Antibody Fv designs against plasmid stabilization system protein ParE from Micrococcales

Target sequence: MTLRVGFHPDAVRELDDAIQWYDQGGQLRGARFRTDVNRVIDRLLEWPESAETIPDAPAGRVFRHAKVPHSHYRLVYYLTDEAVKIVAIAHERRMPLYWSGRD

Starting Fv, numbered sequentially along each chain: VH: QVQLQQPGAELVKPGASVKLSCKASGYPFREKNMNWVKQRPGQGLEWIGNILPVIEHIHYNEKFKNKATLTVDTSSSTAYMQLSSLTSDDSAVYYCANIEFDTAYWGQGTLVTVSA VL: DIVMTQAAPSVPVTPGESVSISCRSSKSLQRSKGKIRLYWFLQRPGQSPQLLIYRGSNRYSGVPDRFSGSGSGTAFTLRISRVEAEDVGVYYCLQDIEFPLTFGAGTKLELK

Here is the predicted structure of the unmutated complex.
Amino acid sequence: MTLRVGFHPDAVRELDDAIQWYDQGGQLRGARFRTDVNRVIDRLLEWPESAETIPDAPAGRVFRHAKVPHSHYRLVYYLTDEAVKIVAIAHERRMPLYWSGRD
Amino acid sequence: QVQLQQPGAELVKPGASVKLSCKASGYPFREKNMNWVKQRPGQGLEWIGNILPVIEHIHYNEKFKNKATLTVDTSSSTAYMQLSSLTSDDSAVYYCANIEFDTAYWGQGTLVTVSA
Amino acid sequence: DIVMTQAAPSVPVTPGESVSISCRSSKSLQRSKGKIRLYWFLQRPGQSPQLLIYRGSNRYSGVPDRFSGSGSGTAFTLRISRVEAEDVGVYYCLQDIEFPLTFGAGTKLELK
Repeated sequence: MTLRVGFHPDAVRELDDAIQWYDQGGQLRGARFRTDVNRVIDRLLEWPESAETIPDAPAGRVFRHAKVPHSHYRLVYYLTDEAVKIVAIAHERRMPLYWSGRD
Repeated sequence: QVQLQQPGAELVKPGASVKLSCKASGYPFREKNMNWVKQRPGQGLEWIGNILPVIEHIHYNEKFKNKATLTVDTSSSTAYMQLSSLTSDDSAVYYCANIEFDTAYWGQGTLVTVSA
Repeated sequence: DIVMTQAAPSVPVTPGESVSISCRSSKSLQRSKGKIRLYWFLQRPGQSPQLLIYRGSNRYSGVPDRFSGSGSGTAFTLRISRVEAEDVGVYYCLQDIEFPLTFGAGTKLELK
């Protein structure tokens, strides 16, 4: 399977914010978070439909979320025939569907 | 306007390594894959691999996984490819390229000459 | 790996002629309801490649309408109507439906 990975600009910003937050908790914690994000993305590229769907998301797309291990974050994404589109790096305490206007 | 800037040439000795640069501007560097492509003189194009800078996610052509190492410096919007254990077979032009579904941009290429 | 075959290594042409360049893949470049994952590039002498066609048939911005792409599945054609001198160079097809990305060997368009 050769889906590409695409990031919404807001998801890029959220990734940066999460890495920075974990770095404040000690050296290498932001790097470990990035590694865990990479591992989740690798699994999604192998098994794109493996993550749980998100109910009540905007019509016309099936949004899914995958837990980033050892963190308070989930990757929120949808699939196209060409890509895994990451729309959010969502903290578990954020309002549900706050990313729903993205893309 | 998208630009991918590469140095024009590198002359290197057999057995050495070289690190090629590709400085990007005019698009969101961190969100787009950077591809590397080899072209030997008078020959066709070979894809080496790509990297998605935001998470440093890399795919290598198996042929090049022990030859090339892809990295990025997101603060300078620069992609790098290191070629190791150089031989005359590594003499070629090396392109960086942004190849997306509906668009593509290429650097001008760096001519690497491995001279015995 | 998907093998991309451009059967003609060169095509001689007189300006004003129309020509077709073929590209075949060892595997379909289109998932059942997906878009065709095929590009055409032109590399003029001494220059880097430039995009002409994406998704099999879509002209990239700024590419003259005398260039057109067609085909599906495993067989693709780039047509150049009324060839001009500036069209001289090597034409490559590229697939990105699976890794590694692979190019055809190229077809050189030469003036007679």

All structures and binding effects described here are predicted by computation, and none has been measured.

The first mutant combines heavy-chain I55→D with light-chain I97→K. I55, in CDR-H2, rests against target F7 and I41 and makes a backbone hydrogen bond with N38, while I97, in CDR-L3, makes one with target T2. Predicted affinity falls sharply, and the starting Fv remains the working design. The mutant has no reliable modelled placement. A carboxylate beside F7 and I41 is plausibly costly, but the substitutions cannot be separated.

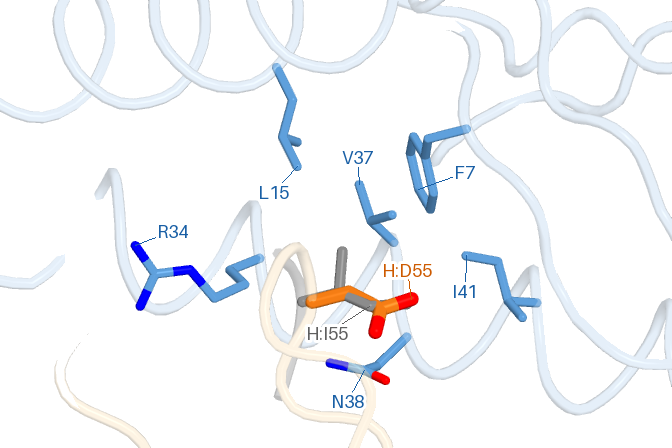
Heavy-chain I55→D, laid onto the earlier design's pose near target F7, N38 and I41, with the old side chain gray, the new one orange and target residues blue. These views use one predicted model apiece and draw its polar contacts as dashes; some don't hold up in repeat predictions, and the text doesn't count them.

Heavy-chain L52→K is paired with light-chain E98→G. L52, in CDR-H2, touches target V5, and E98, in CDR-L3, has a backbone hydrogen bond with T2. The pair is predicted to be harmful and is dropped. K52 reaches F7 and hydrogen-bonds to the V5 backbone, but G98 loses steady contact, and backbone bonds to target R4 and D81 disappear elsewhere. Either a charge on a nonpolar strand surface or a more flexible CDR-L3 could be responsible.

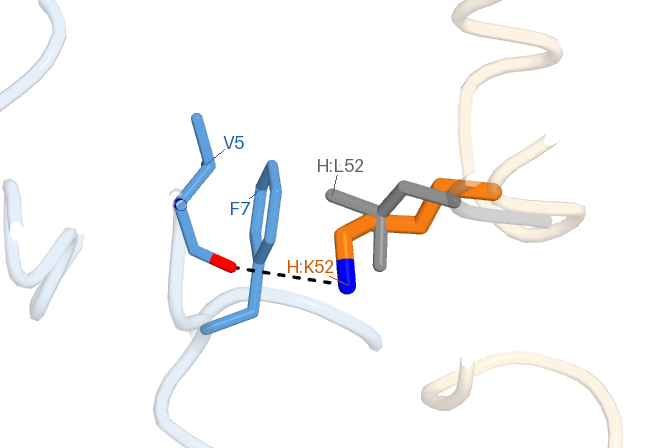
Heavy-chain L52→K beside target V5 and F7.

Heavy-chain I55→D returns with light-chain R37→K. I55 contacts target F7, N38 and I41, and R37, in CDR-L1, lies against E82 and close to the like-charged R4. The result is a large predicted loss, and neither is kept. Again the complex cannot be modelled with confidence. Aspartate is common to both mutants that behave this way, which casts suspicion on it without clearing its partners.

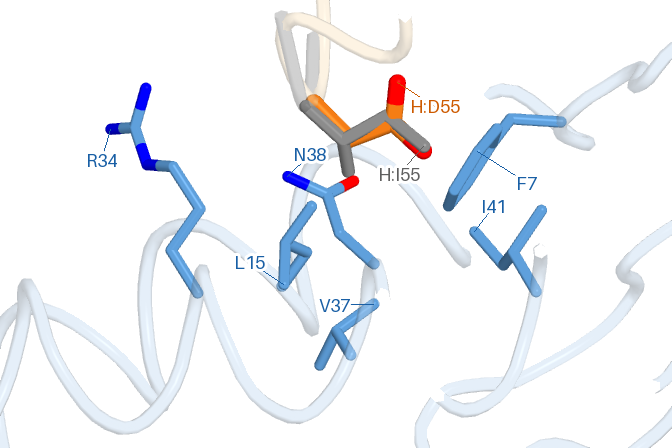
Heavy-chain I55→D with target F7, L15, N38 and I41.

Light-chain L101→F changes a CDR-L3 residue that only grazes target R4. Predicted affinity holds about level, so the working design keeps leucine. The ring makes fuller contact with R4, but light-chain K35 loses its salt bridge and backbone bond with D81, and these changes may cancel.

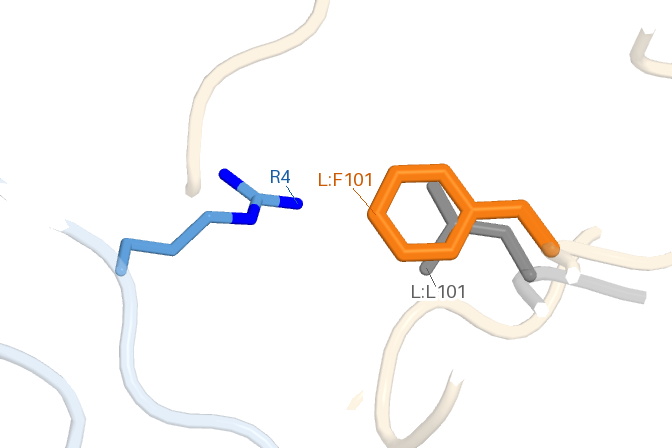
Light-chain L101→F beside target R4.

Light-chain R31→D replaces a CDR-L1 arginine that touches target M1 and hydrogen-bonds to the D81 backbone. This is expected to hurt badly and is discarded. D31 still touches M1, but it lacks the hydrogen bond and puts a negative charge near D81. Repulsion from this acidic loop is the likely cause.

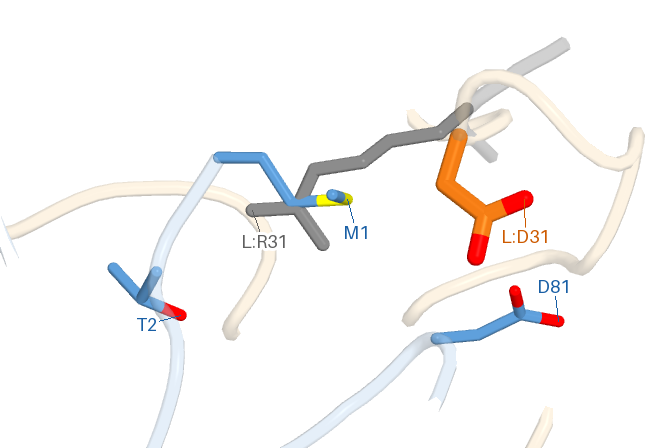
Light-chain R31→D with target M1, T2 and D81.

Light-chain L101→Y revisits the leucine at the edge of target R4. Predicted affinity rises, and this mutant becomes the working design. Y101 hydrogen-bonds to R4 and light-chain R37 gains a salt bridge with E82, although backbone bonds to D81 and T2 are lost. Since phenylalanine made no predicted difference, the hydroxyl probably matters more than the ring alone.

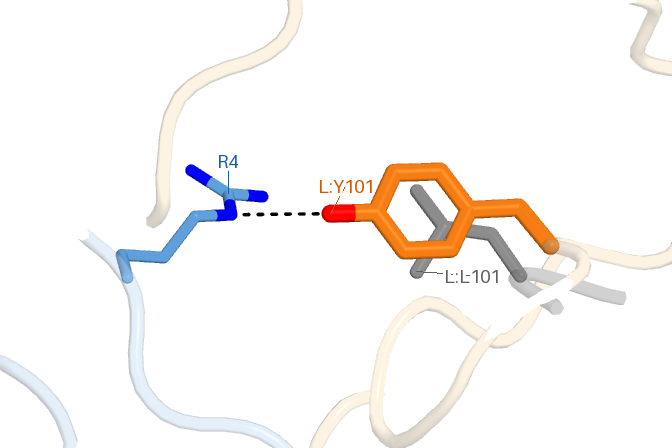
Light-chain L101→Y beside target R4.

Light-chain S32→A alters a CDR-L1 serine in marginal contact with target D81. It is predicted to be harmless, with no gain, and is not retained. Alanine makes no lasting contact, suggesting that the serine hydroxyl contributes little.

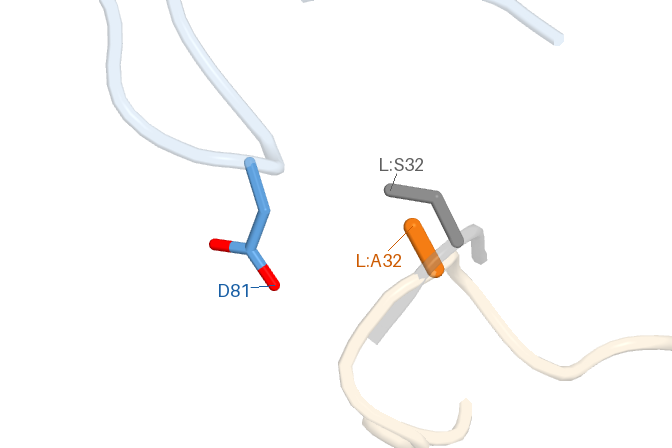
Light-chain S32→A near target D81.

Heavy-chain F101→Q replaces the CDR-H3 ring that lies against target R4 and E82. Predicted affinity falls steeply, so phenylalanine stays. Glutamine only brushes E82, and neighbouring heavy-chain I99 and E100 lose their backbone bond and salt bridge with R4. The flat ring may both cover the target side chains and hold the loop in position.

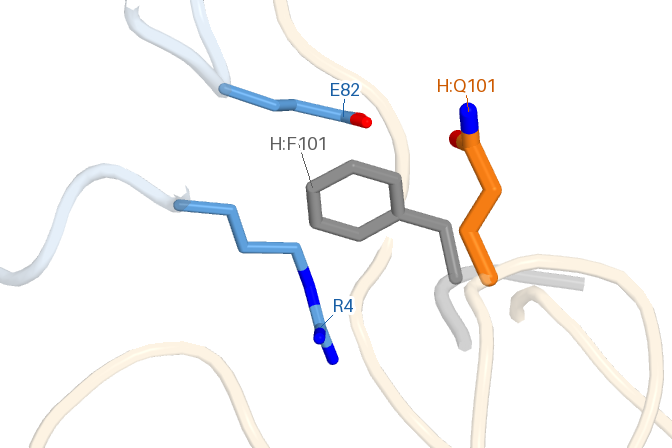
Heavy-chain F101→Q with target R4 and E82.

Heavy-chain F101→Y comes with light-chain K35→D. F101 contacts target R4 and E82, and K35, in CDR-L1, also touches E82. Together they give a large predicted loss and are set aside. No dependable binding geometry emerges. Aspartate could be repelled by D81 and E82, but its share of the effect is unknown.

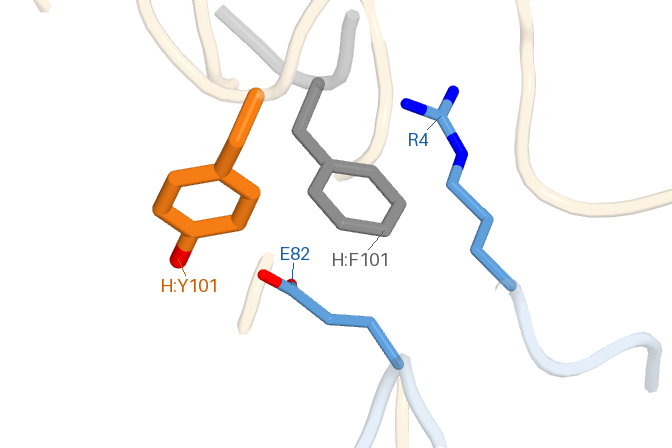
Heavy-chain F101→Y with target R4 and E82.

Another mutant carries heavy-chain I55→V and F101→Y. In the working design I55 touches target F7 and N38, with a backbone bond to N38, and F101 sits against R4 and E82. The combination is predicted to be very harmful and is not adopted. V55 keeps F7 and the backbone bond and reaches I41, while Y101 keeps its contacts and adds a hydrogen bond to the E82 backbone. However, light-chain R31, K33 and K35 lose contacts with D81 and E82, so CDR-L1 may be displaced.

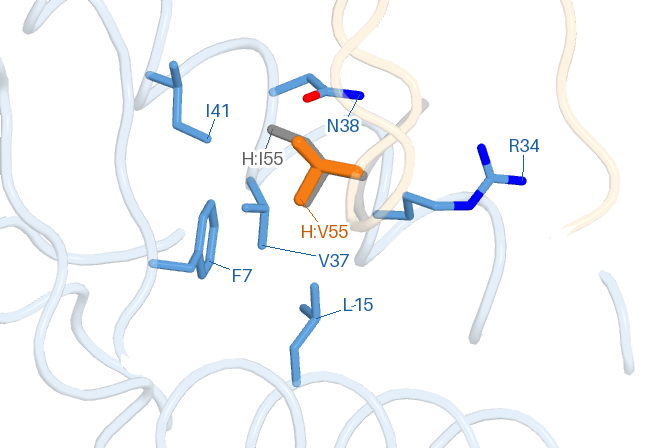
Heavy-chain I55→V with target F7, N38 and I41.

Heavy-chain F101→Y is then made alone, adding a hydroxyl to the ring that meets target R4 and E82. Predicted affinity again falls sharply, and the working design is unchanged. Tyrosine retains E82 but leaves R4, and light-chain R31 and K33 lose contacts with the acidic loop. The site seems to accommodate the hydroxyl poorly. This substitution could account for both preceding losses, so those mutants say little about K35→D or I55→V.

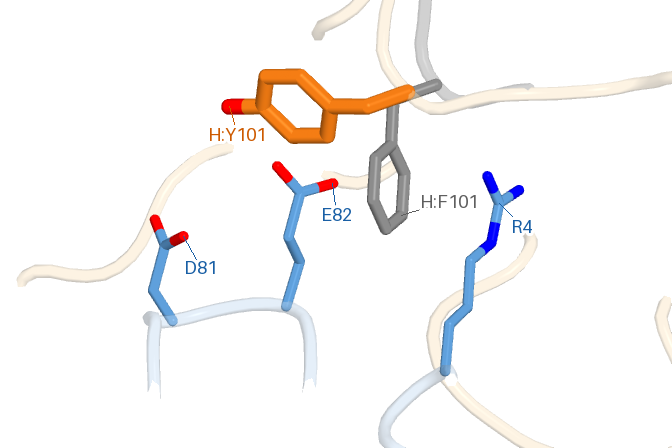
Heavy-chain F101→Y with target R4, D81 and E82.

Light-chain I97→Y changes a residue that now touches target M1 and pairs backbone to backbone with T2. It is predicted to be helpful and joins light-chain Y101 in the working design. Tyrosine keeps the same contacts, while light-chain R31 and K33 lose theirs with E82 and D81. The ring may cover methionine better, but the contacts do not explain the gain.

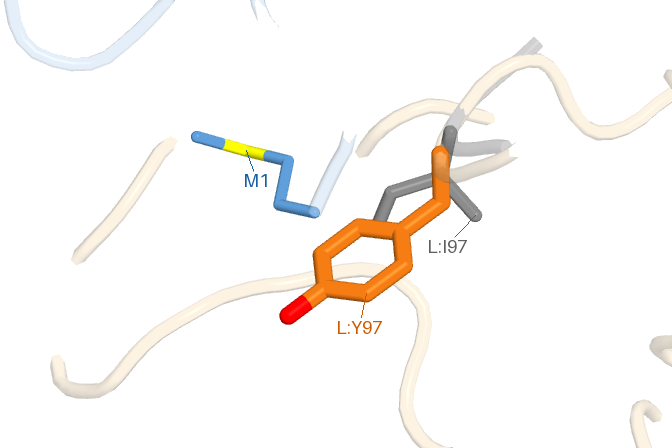
Light-chain I97→Y beside target M1.

Heavy-chain R30→L is combined with light-chain R55→Q. R30, in CDR-H1, forms a salt bridge with target D16, and R55, in CDR-L2, forms one with E82. The pair is expected to hurt greatly, and both arginines stay. L30 touches V12 instead, Q55 has no stable partner, and light-chain Y97 loses its backbone bond with T2. The added nonpolar contact apparently cannot replace the charge pairing, though neither substitution is isolated.

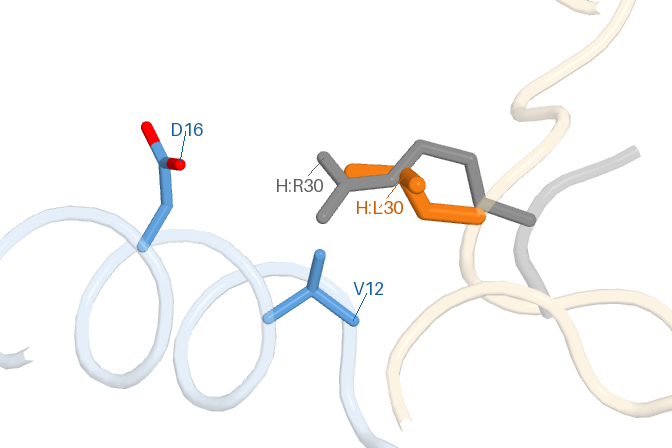
Heavy-chain R30→L with target V12 and D16.

Heavy-chain I55→P accompanies light-chain F99→L. I55 contacts target F7 and N38, and F99, in CDR-L3, rests against T2. This mutant is a predicted gain, and both substitutions enter the working design. P55 nestles against F7, L15 and I41 while keeping the backbone bond to N38, and L99 adds a backbone bond to T2. Heavy-chain V54 trades F7 for L15, heavy-chain E56 reaches R34, and light-chain Y101 loses its hydrogen bond to R4. Proline may shape CDR-H2 to fit the nonpolar patch, but the benefit could come from either substitution.

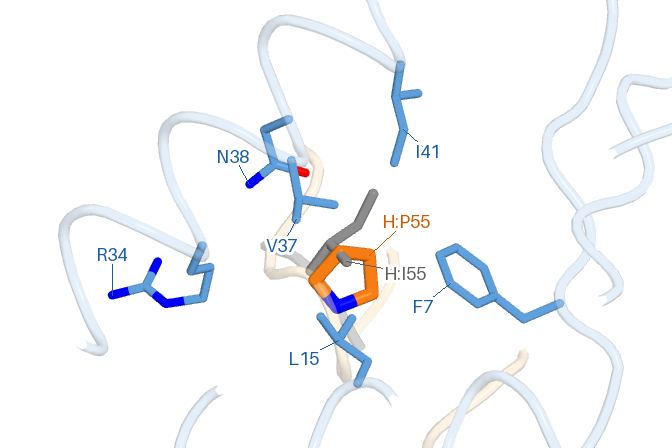
Heavy-chain I55→P with target F7, L15, N38 and I41.

Light-chain R55→Y replaces the CDR-L2 arginine that pairs with target E82. Predicted affinity falls, and arginine is retained. Tyrosine touches E82 and hydrogen-bonds to it, but a neutral partner appears to be worth less than a salt bridge here.

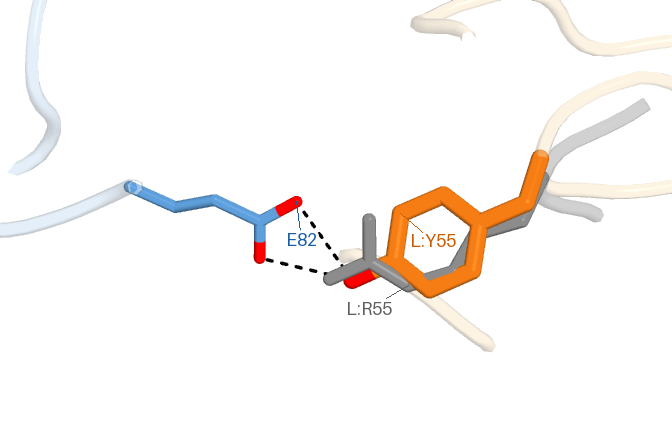
Light-chain R55→Y beside target E82.

Light-chain K35→R and R37→Y are made together. K35 touches target E82, and R37 forms a salt bridge with E82 while sitting near R4. The outcome is a predicted loss, so neither is carried forward. R35 takes up a salt bridge with E82, and Y37 touches M1 and hydrogen-bonds to E82. These contacts look favourable and do not readily explain the result.

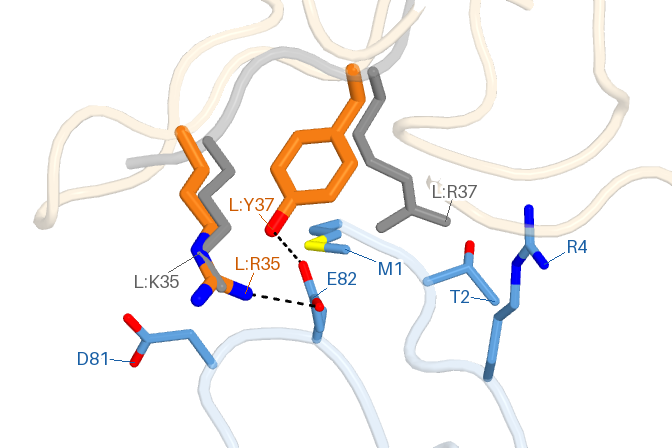
Light-chain K35→R and R37→Y with target M1, R4, D81 and E82.

Light-chain K35→R alone exchanges the lysine touching target E82 for another basic residue. It is predicted to be harmless but no improvement, and lysine stays. R35 forms salt bridges with D81 and E82, perhaps too exposed to solvent to add much. This points to R37→Y as the likely source of the preceding loss.

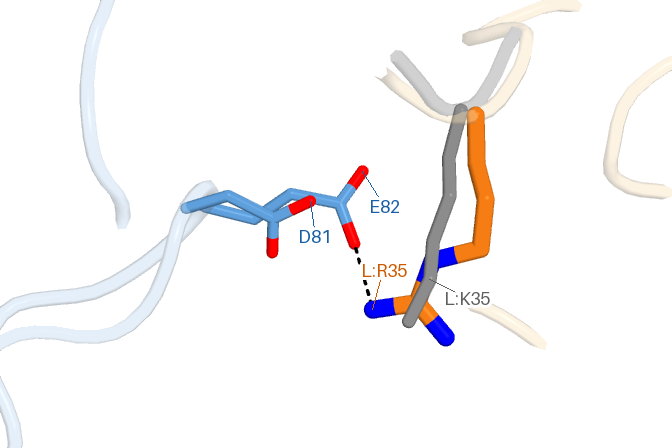
Light-chain K35→R with target D81 and E82.

The best design carries heavy-chain I55→P and light-chain I97→Y, F99→L and L101→Y. Its predicted affinity is far above that of the starting Fv, and its interface is modelled with confidence.

Final sequence: VH: QVQLQQPGAELVKPGASVKLSCKASGYPFREKNMNWVKQRPGQGLEWIGNILPVPEHIHYNEKFKNKATLTVDTSSSTAYMQLSSLTSDDSAVYYCANIEFDTAYWGQGTLVTVSA VL: DIVMTQAAPSVPVTPGESVSISCRSSKSLQRSKGKIRLYWFLQRPGQSPQLLIYRGSNRYSGVPDRFSGSGSGTAFTLRISRVEAEDVGVYYCLQDYELPYTFGAGTKLELK

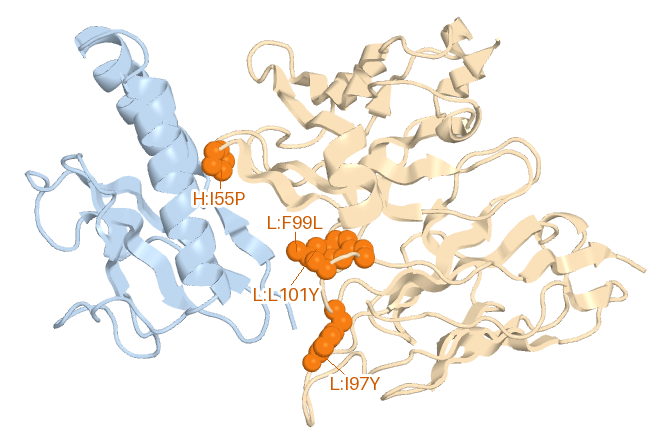
The whole final complex, with the target pale blue, the binder pale orange and side chains that differ from the start as orange spheres.

The predictions favor a binder that meets target F7, L15 and I41 with compact nonpolar side chains, here heavy-chain V54 and P55, with heavy-chain L52 covering V5 and F7. Around that patch, heavy-chain R30 pairs with D16, E56 with R34 and H57 with D42. Target R4 and E82 are best served by phenylalanine at heavy-chain 101, with light-chain D96 supplying a counter-charge for R4. The acidic D81 and E82 loop favors positive partners, especially arginine at light-chain 37 and 55. Near the target's N-terminus, the predictions favor tyrosine at light-chain 97 and 101 and a CDR-L3 backbone that bonds to T2.

They argue against glutamine or tyrosine at heavy-chain 101, aspartate at light-chain 31, and neutral replacements for the arginines facing E82. Charges at heavy-chain 52 and 55 are also suspect, although they appear only in paired substitutions. An extra hydrogen bond or salt bridge does not by itself ensure higher predicted affinity.